# Mutating a minibinder against the ferric uptake regulation protein

The target is the ferric uptake regulation protein (Fur) of Pseudomonadota, a bacterial regulator of iron homeostasis. The site runs along a β-strand near its C-terminus and takes in a neighbouring hairpin, loops and a helical patch. The binder, 65 residues long, lays its first strand against that Fur strand.

Target sequence: MNTLNIAFPLERSEVVSLLQHFKISPTRQRVEIAEFLFQRPQHLSAEKILDGVTRDGNRVSRATVYNTMGLFSNKGVVREVLIDRERVFYDSNPEVHQHLYNVDTGELTDVYDAEVEMIAEPELPEGLKIIDTDIVYKVTSK

Starting binder: MKLPAIEVPFKAEQENPDGRISIVDLIAELADDGSLRVVNAYERAPDEPDREPVDPEGYTLPVRR

This is the structural model for those sequences.
């Protein structure tokens, strides 16, 4: 699912238009979260998003951030990179599909030039449609 | 010393028999021979942030040559 051509940072009016394009009501808190996300291409955990939105002076609850990020991901505003059940990153840069995850630091970084050969689309049970995929290289610090 | 591992997360929409839509996340390990083995699977409603683990055995992914 491709987004519009995004020139970071997005201003508030551009964020509102982006959300409306993805058929998301641009409530105040959703706009505040998206403003933070679209300051630059970045990939952040929900905890880091909460911290950043709060540091910008906005009052949002943990539950609001988590629910909003689920909505954004489901609608295609951001991409999720799932490491495990409890470690999810939200990526505002739709063009990167390979990442390095450092198991010692917990940091996720983009991979632009390395690639695994394309994996054939798997045959899935009836009713299941792949909407996104990624490649995650798990690394350690030296 | 840790060896690097390559995982391939897939996100999918599932239309259930009752008409509900679910989000299914599959985490597959890429083996040295190019095969994929689903090691974790999770399911949630689209508006729900929490994922419930489900049995990965029900998913089959093709072997890459």
């Amino acid at each position: 699912m491709n987004t519009l051509n995004i020139a970071f940072p997005l201003e508030r009016s551009e964020v509102v238009s982006l959300l409306q394009h993805f058929k998301i009501s641009p409530t105040r808190q959703r706009v505040e979260i998206a403003e933070f996300l679209f300051q630059r291409p970045q990939h952040l955990s929900a905890e880091k998003i909460l911290d950043g939105v709060t540091r910008d002076g906005n009052r949002v609850s943990r539950a609001t951030v988590y629910n909003t990020m689920g909505l954004f991901s489901n609608k295609g505003v951001v991409r999720e990179v799932l490491i495990d059940r409890e470690r999810v990153f939200y990526d505002s840069n739709p063009e990167v599909h390979q990442h390095l995850y450092n198991v010692d630091t917990g940091e996720l970084t983009d991979v632009y030039d390395a690639e695994v050969e394309m994996i054939a689309e798997p045959e899935l049970p009836e009713g299941l449609k792949i909407i996104d995929t990624d490649i995650v290289y798990k690394v350690t610090s030296k | 010393m840790k060896l690097p591992a390559i995982e391939v997360p897939f996100k999918a929409e599932q239309e259930n028999p009752d008409g509900r839509i679910s989000i299914v996340d599959l985490i597959a390990e890429l083996a040295d021979d190019g095969s994929l083995r689903v090691v974790n699977a999770y399911e949630r409603a689209p508006d729900e942030p929490d994922r419930e683990p489900v049995d990965p055995e029900g998913y089959t992914l093709p072997v890459r040559r």

All structures and outcomes here are computational predictions, and real binding could differ. Mutations are always in the binder, and each mutant is built on and compared with the current lead, initially the starting design.

## Mutant 1

Ala12Asp + Asp25Trp + Tyr42Gln is predicted to diminish binding sharply, leaving no reliable pose. In the lead, Ala12 rests on Fur's Leu128, while Asp25 and Tyr42 lie against Fur's Leu82. A charge beside Leu128 or extra bulk beside Leu82 could be costly, but the effects cannot be separated.

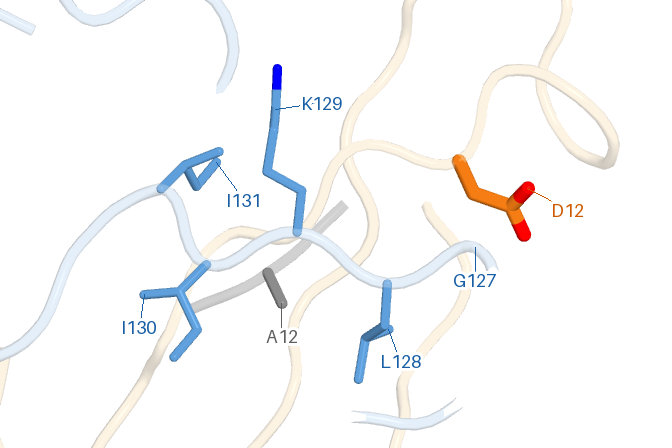
Ala12Asp overlaid on the lead's pose near Fur's Leu128 and Ile130, with the old side chain gray, the new one orange and target residues blue. Throughout, dashed lines are the polar contacts of just the one model drawn; the description keeps to bonds found in a majority of the models.

## Mutant 2

With Val8Pro + Leu36Val + Pro46Tyr, predicted binding falls steeply and the pose becomes uncertain. Val8 and Pro46 only graze the target, and Leu36 touches Fur's Ile119. I suspect the proline, which removes a backbone NH and may distort the binder's pairing strand.

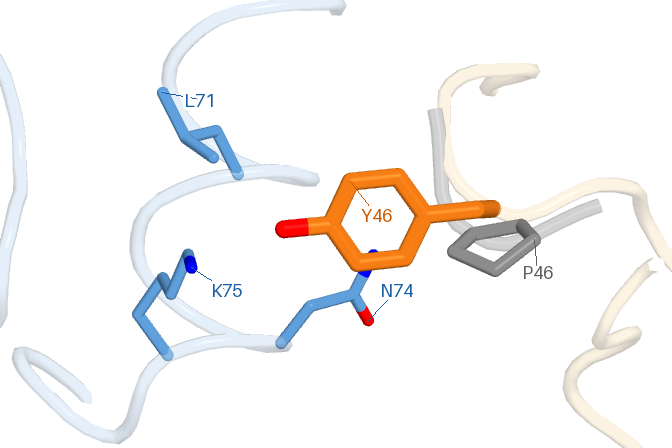
Pro46Tyr beside Fur's Leu71, Asn74 and Lys75.

## Mutant 3

Phe10Asn + Arg51Asn is predicted to diminish binding, with no dependable pose. In the lead, Phe10 nestles among Fur's Pro122, Ile130 and Thr133, and the loop residue Arg51 forms a salt bridge with Fur's Glu80. Asparagine probably replaces neither the hydrophobic packing nor the charge.

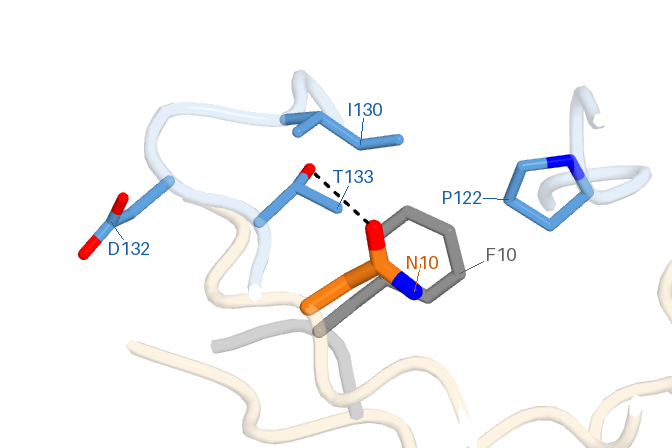
Phe10Asn among Fur's Pro122, Ile130 and Thr133.

## Mutant 4

Val8Tyr + Lys11Tyr + Arg51Lys lowers predicted binding. Tyr8 gains packing on Fur's Ile119 and Ile135. Tyr11 keeps the strand pairing and hydrogen-bonds to the backbone of Fur's Glu80 and Leu82, but gives up the lysine's bonds to the Ser73 and Glu80 side chains. Lys51 still pairs with Glu80, while the binder's Arg44 lets go. Poorer compensation of that acid may outweigh the new packing.

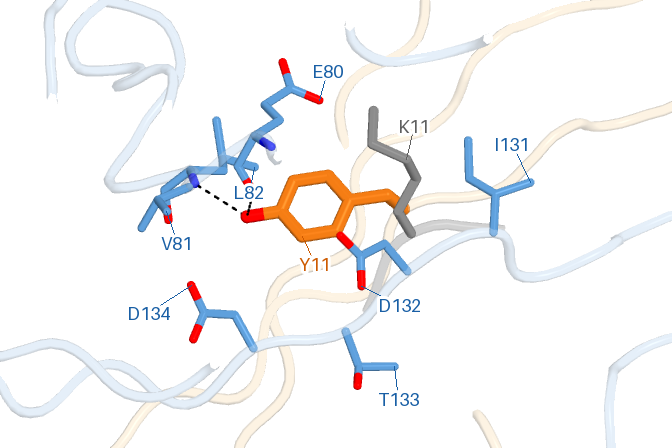
Lys11Tyr near Fur's Glu80, Leu82 and Asp132.

## Mutant 5

Ala5Pro + Glu15Trp + Arg51Lys is also expected to diminish binding. Proline cannot donate a backbone hydrogen bond, and position 5 loses its pairing with Fur's Lys138. This time Lys51 misses Fur's Glu80. Trp15 adds packing on Fur's Gly127, apparently too little to compensate.

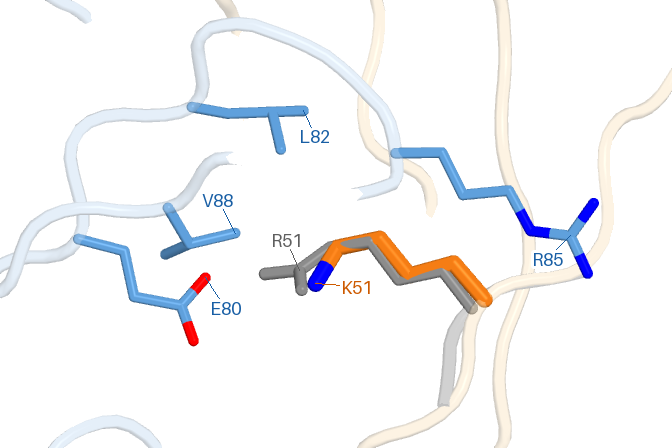
Arg51Lys near Fur's Glu80, Leu82 and Arg85.

## Mutant 6

Ala5Tyr + Ile6Met + Gly58Leu leaves predicted binding about level. Tyr5 keeps the backbone bond to Fur's Lys138 and leans on that residue, Met6 reaches Fur's Val116 as well as Tyr137, and position 58 stays peripheral. This stretch seems to accept larger side chains while the pairing survives.

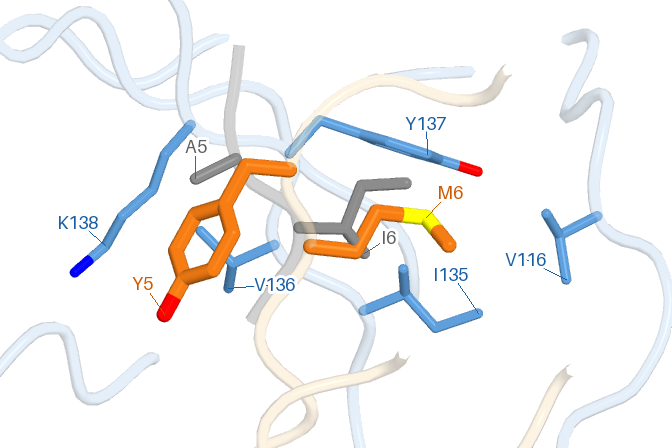
Ile6Met and Ala5Tyr beside Fur's Val116, Tyr137 and Lys138.

## Mutant 7

Phe10Leu + Lys11Glu + Glu13Arg is predicted to diminish binding severely, and no convincing pose remains. Leucine keeps position 10 hydrophobic, but the other changes reverse charges. Glu11 would face Fur's Glu80, the lysine's former partner, and Arg13 would sit by Fur's Lys129. Repulsion is a plausible cause.

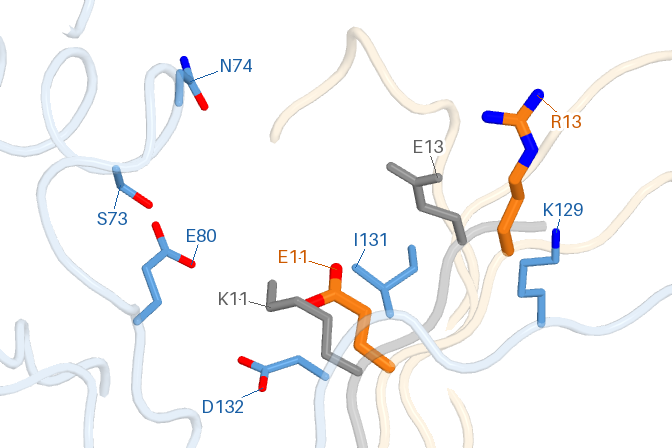
Lys11Glu and Glu13Arg near Fur's Glu80, Lys129 and Ile131.

## Mutant 8

Predicted binding hardly moves with Ala12Ser + Glu15Leu + Tyr59Phe. Ser12 and Phe59 touch Fur's Leu128 as their predecessors do, and position 15 still bonds to Fur's Gly127 through its backbone. Neither the glutamate's charge nor the tyrosine's hydroxyl appears essential.

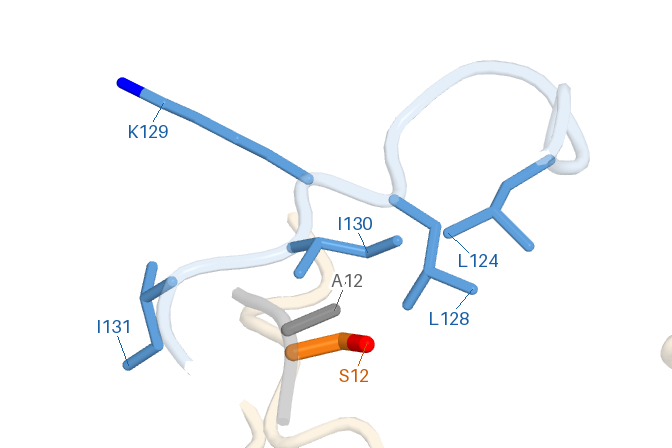
Ala12Ser next to Fur's Leu128 and Ile130.

## Mutant 9

Met1Gln + Pro4Leu + Lys11Arg is predicted to boost binding and becomes the current lead. Where Pro4 only brushes Fur's Lys138, Leu4 pairs with its backbone and packs against Fur's Val103, Val139 and Thr140. The binder's N-terminus settles too, with Gln1 on Val139, Leu3 on Tyr137 and Lys2 backbone-bonded to Thr140.

Arg11 preserves the lysine's links to Fur's Ser73 and Glu80, although the binder's Arg44 loses its salt bridge. The longer strand pairing is the likeliest source of the gain, but no mutation is tested alone.

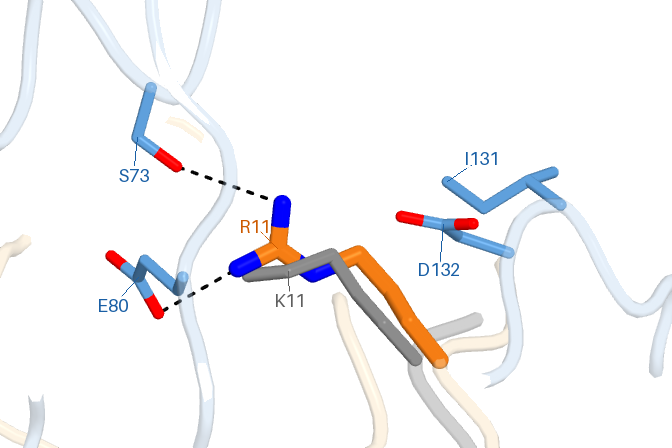
Lys11Arg with Fur's Ser73, Glu80 and Ile131.

## Mutant 10

Tyr42Ser + Glu52Lys has little effect on predicted binding, so the lead stands. Ser42 gives up the ring's packing on Fur's Leu82 and Arg85, and Lys52 loses a salt bridge to Arg85, while the binder's Ile27 picks up Fur's Asp84. The lost contacts seem dispensable.

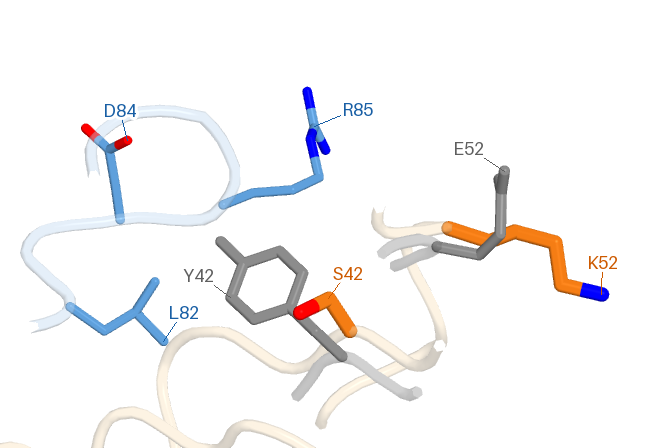
Tyr42Ser and Glu52Lys near Fur's Leu82, Asp84 and Arg85.

## Mutant 11

A predicted boost in binding makes Ala5Arg + Phe10Leu the current lead. Arg5 retains the backbone bond and lies along Fur's Lys138 despite their like charges. Leu10 holds Fur's Pro122 and Thr133 but loses Ile130, and the binder's Pro9 drops a hydrogen bond to Thr133. These contacts do not readily explain the gain, but they suggest that leucine was not the problem in mutant 7.

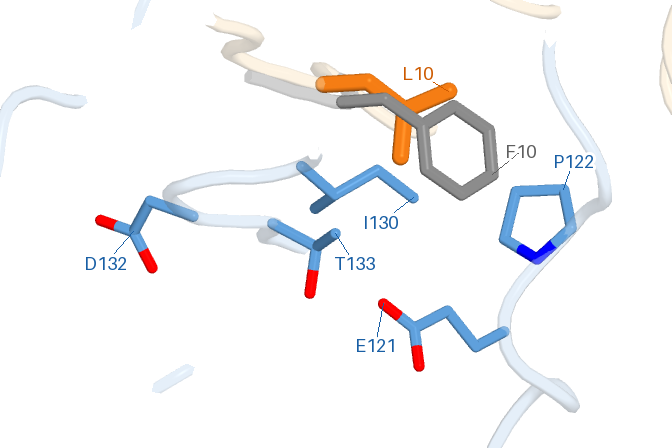
Phe10Leu among Fur's Pro122, Ile130 and Thr133.

## Mutant 12

Leu3Trp + Arg5Gln is predicted to diminish binding. Trp3 sits on Fur's Val139 instead of Tyr137, and Gln5 keeps the contacts with Fur's Lys138 without the like charge. Farther along, the binder's Arg11 loses its salt bridge to Fur's Glu80. That loss or the altered packing at position 3 may be responsible.

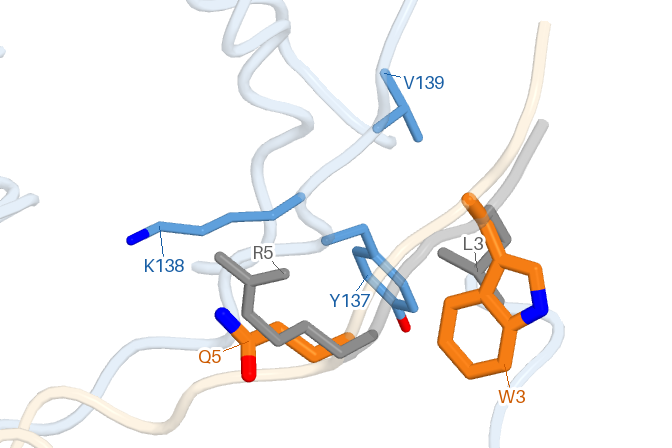
Arg5Gln and Leu3Trp along Fur's Tyr137, Lys138 and Val139.

## Mutant 13

Lys2Arg + Pro46Phe is essentially neutral for predicted binding. Arg2 meets Fur's Thr140 just as lysine does, and Phe46 adds packing to an existing hydrogen bond with Fur's Asn74. The binder's Glu15 loses its pairing with Fur's Gly127. An aromatic ring seems acceptable at 46, which supports looking elsewhere for the loss in mutant 2.

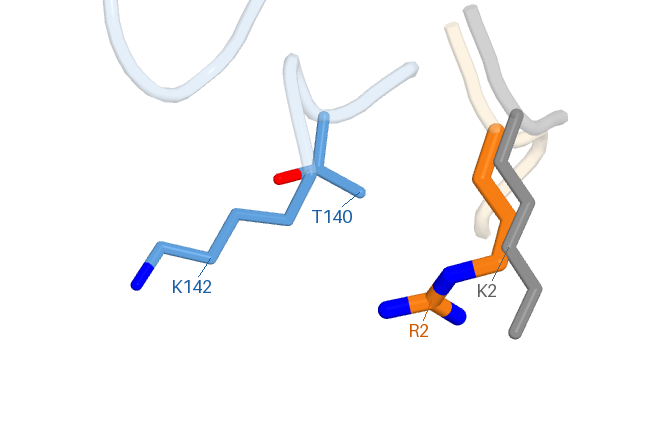
Lys2Arg beside Fur's Thr140 and Lys142.

## Mutant 14

Lys2Arg + Glu13Asp + Pro49Tyr brings a large predicted drop in binding, without a trustworthy pose. In the lead, Lys2 pairs with Fur's Thr140, Glu13 pairs with Lys129 and touches Ile131, and Pro49 rests on Fur's Tyr66. Arg2 is tolerated in mutant 13, and these contacts offer no clear explanation.

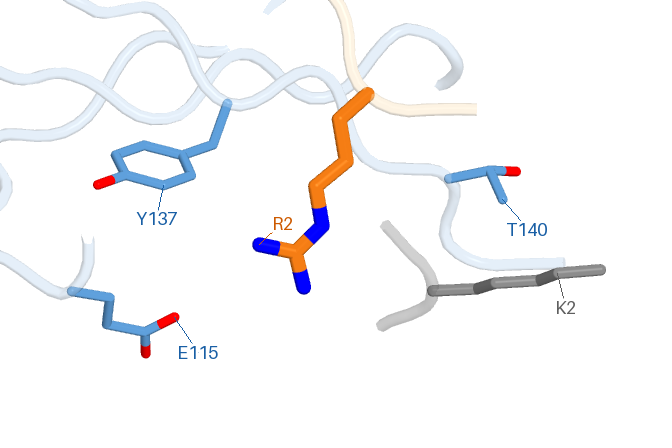
Lys2Arg overlaid on the lead's pose near Fur's Tyr137 and Thr140.

## Mutant 15

Glu13Asp + Arg44Met + Thr60Val is likewise predicted to diminish binding greatly, with the pose unresolved. Methionine cannot make Arg44's salt bridge to Fur's Glu80, and Thr60 is only marginally in contact. That bridge also lapses in the improved mutant 9, so its loss is an incomplete explanation. Asp13 recurs here, but always alongside other changes.

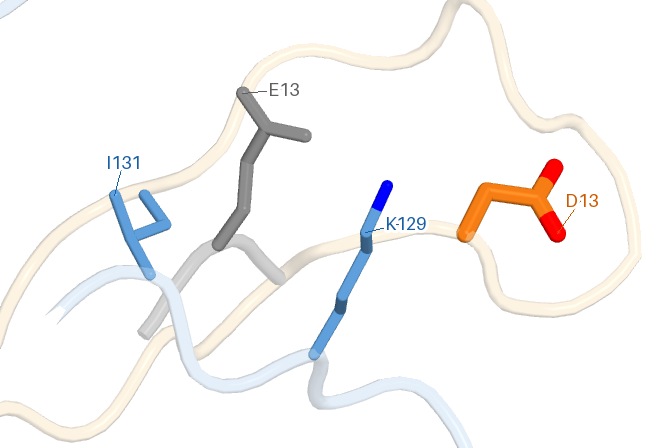
Glu13Asp overlaid on the lead's pose beside Fur's Lys129 and Ile131.

## Mutant 16

Predicted binding declines with Lys2His + Arg11Tyr + Ile27Gly. His2 keeps only the backbone bond to Fur's Thr140. As in mutant 4, Tyr11 trades the salt bridge with Fur's Glu80 for hydrogen bonds to the target's backbone. Gly27 leaves Fur's Leu82, as does the binder's Asp25. Both the missing charge and the thinner packing probably matter.

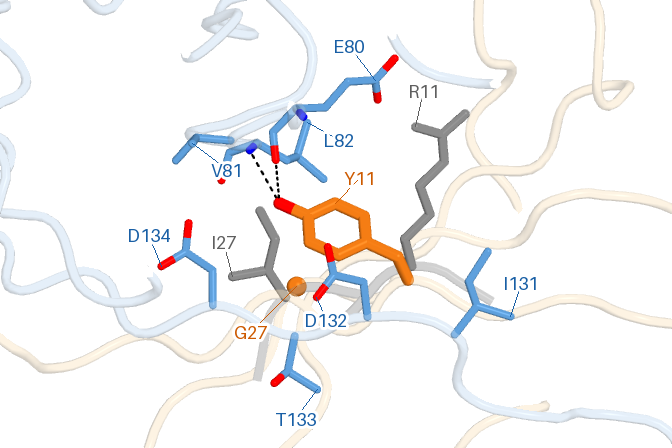
Arg11Tyr near Fur's Glu80, Leu82 and Thr133.

## Mutant 17

Gln1Asn + Ile6Leu + Arg51Glu is expected to diminish binding, and the pose shifts. Asn1 hydrogen-bonds to Fur's Ser141 instead of Asn102, and Leu6 adds Fur's Ile135 to its packing on Tyr137. Glu51 abandons all of the arginine's contacts, with Fur's Glu80, Leu82 and Arg85. Repulsion from Glu80 could be what displaces this loop.

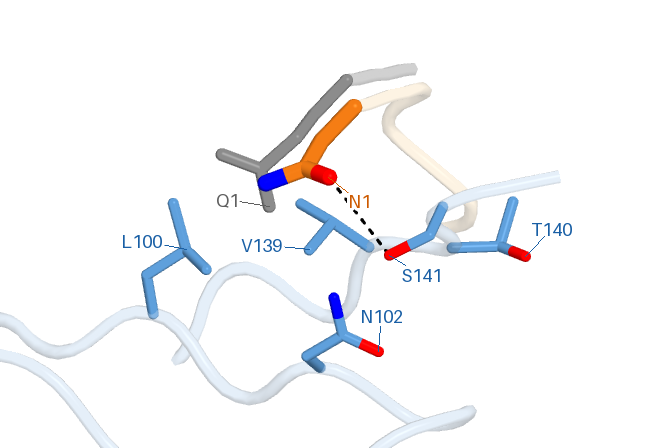
Gln1Asn near Fur's Asn102, Val139 and Ser141.

## Mutant 18

Pro9Leu + Glu13Asp + Pro49Tyr is predicted to boost binding and takes over as the current lead. Leu9 keeps proline's contacts with Fur's Asp134 and Val136 and reaches across to Val81 and Leu82. Tyr49 spreads from Fur's Tyr66 onto Ala46 and Tyr90 and gains a hydrogen bond with Asn67. Asp13 keeps the glutamate's contacts, while the binder's Pro46 releases Fur's Asn74.

Mutant 14 differs only in having Arg2 and Pro9. Since Arg2 looks harmless in mutant 13, Leu9 probably makes the difference, perhaps by anchoring the middle of the strand. Asp13 and Tyr49 are evidently acceptable in this setting.

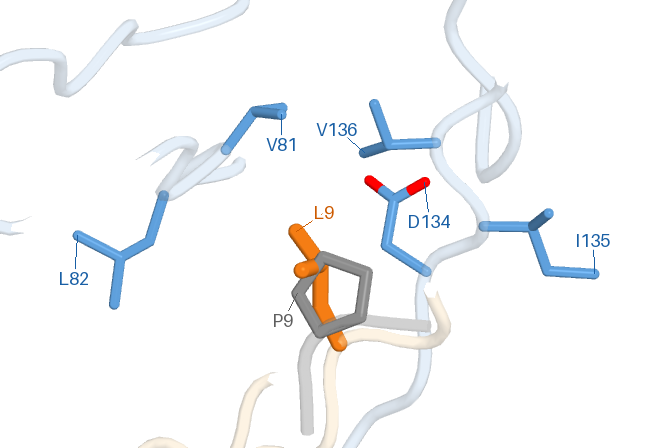
Pro9Leu against Fur's Val81, Leu82 and Val136.

## Mutant 19

Ala12Leu + Asn40Gln leaves predicted binding much the same and is not kept. Leu12 adds Fur's Lys129 to its contacts with Leu128 and Ile130, while Gln40 merely skims Fur's Asp84 and Arg85. Small gains elsewhere may be offset as the binder's Arg44 leaves Fur's Glu80 and Tyr49 leaves Fur's Tyr90.

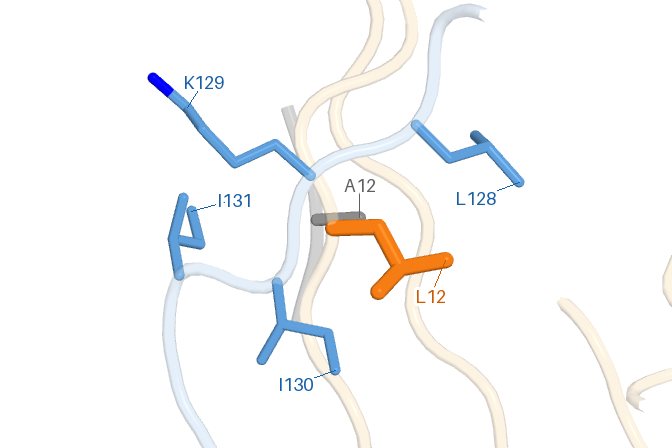
Ala12Leu beside Fur's Leu128, Lys129 and Ile130.

## The final design

The best design is mutant 18, which carries Met1Gln + Pro4Leu + Ala5Arg + Pro9Leu + Phe10Leu + Lys11Arg + Glu13Asp + Pro49Tyr. It is predicted to bind far better than the start, with a confidently modelled interface.

Final binder: QKLLRIEVLLRADQENPDGRISIVDLIAELADDGSLRVVNAYERAPDEYDREPVDPEGYTLPVRR

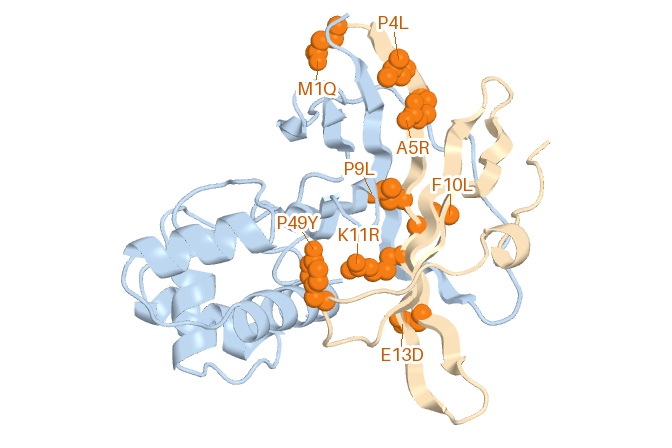
The final complex, with Fur pale blue, the binder pale orange and side chains that differ from the start as orange spheres.

## What this target wants

The predictions favor a long strand, binder positions 2 to 13, paired with Fur from Thr140 back to Lys129. Hydrophobic side chains support it: leucine at 4 against Fur's Val103 and Val139, at 9 against Val81, Leu82 and Val136, and at 10 against Ile130 and Thr133. Position 12 accepts uncharged residues of several sizes.

Beside the strand, the predictions favor positive charge around Fur's Glu80, particularly lysine or arginine at binder position 11 and arginine at 51, with Arg44 a less constant partner. Packing on Fur's Leu82 is worth keeping, and tyrosine at 49 can cover the patch around Fur's Tyr66.

Because the mutations come in groups, the warnings are inferences. The predictions argue against proline in the pairing strand, a small polar residue at 10, a charge at 12, and above all against losing or reversing the positive charges that face Fur's Glu80.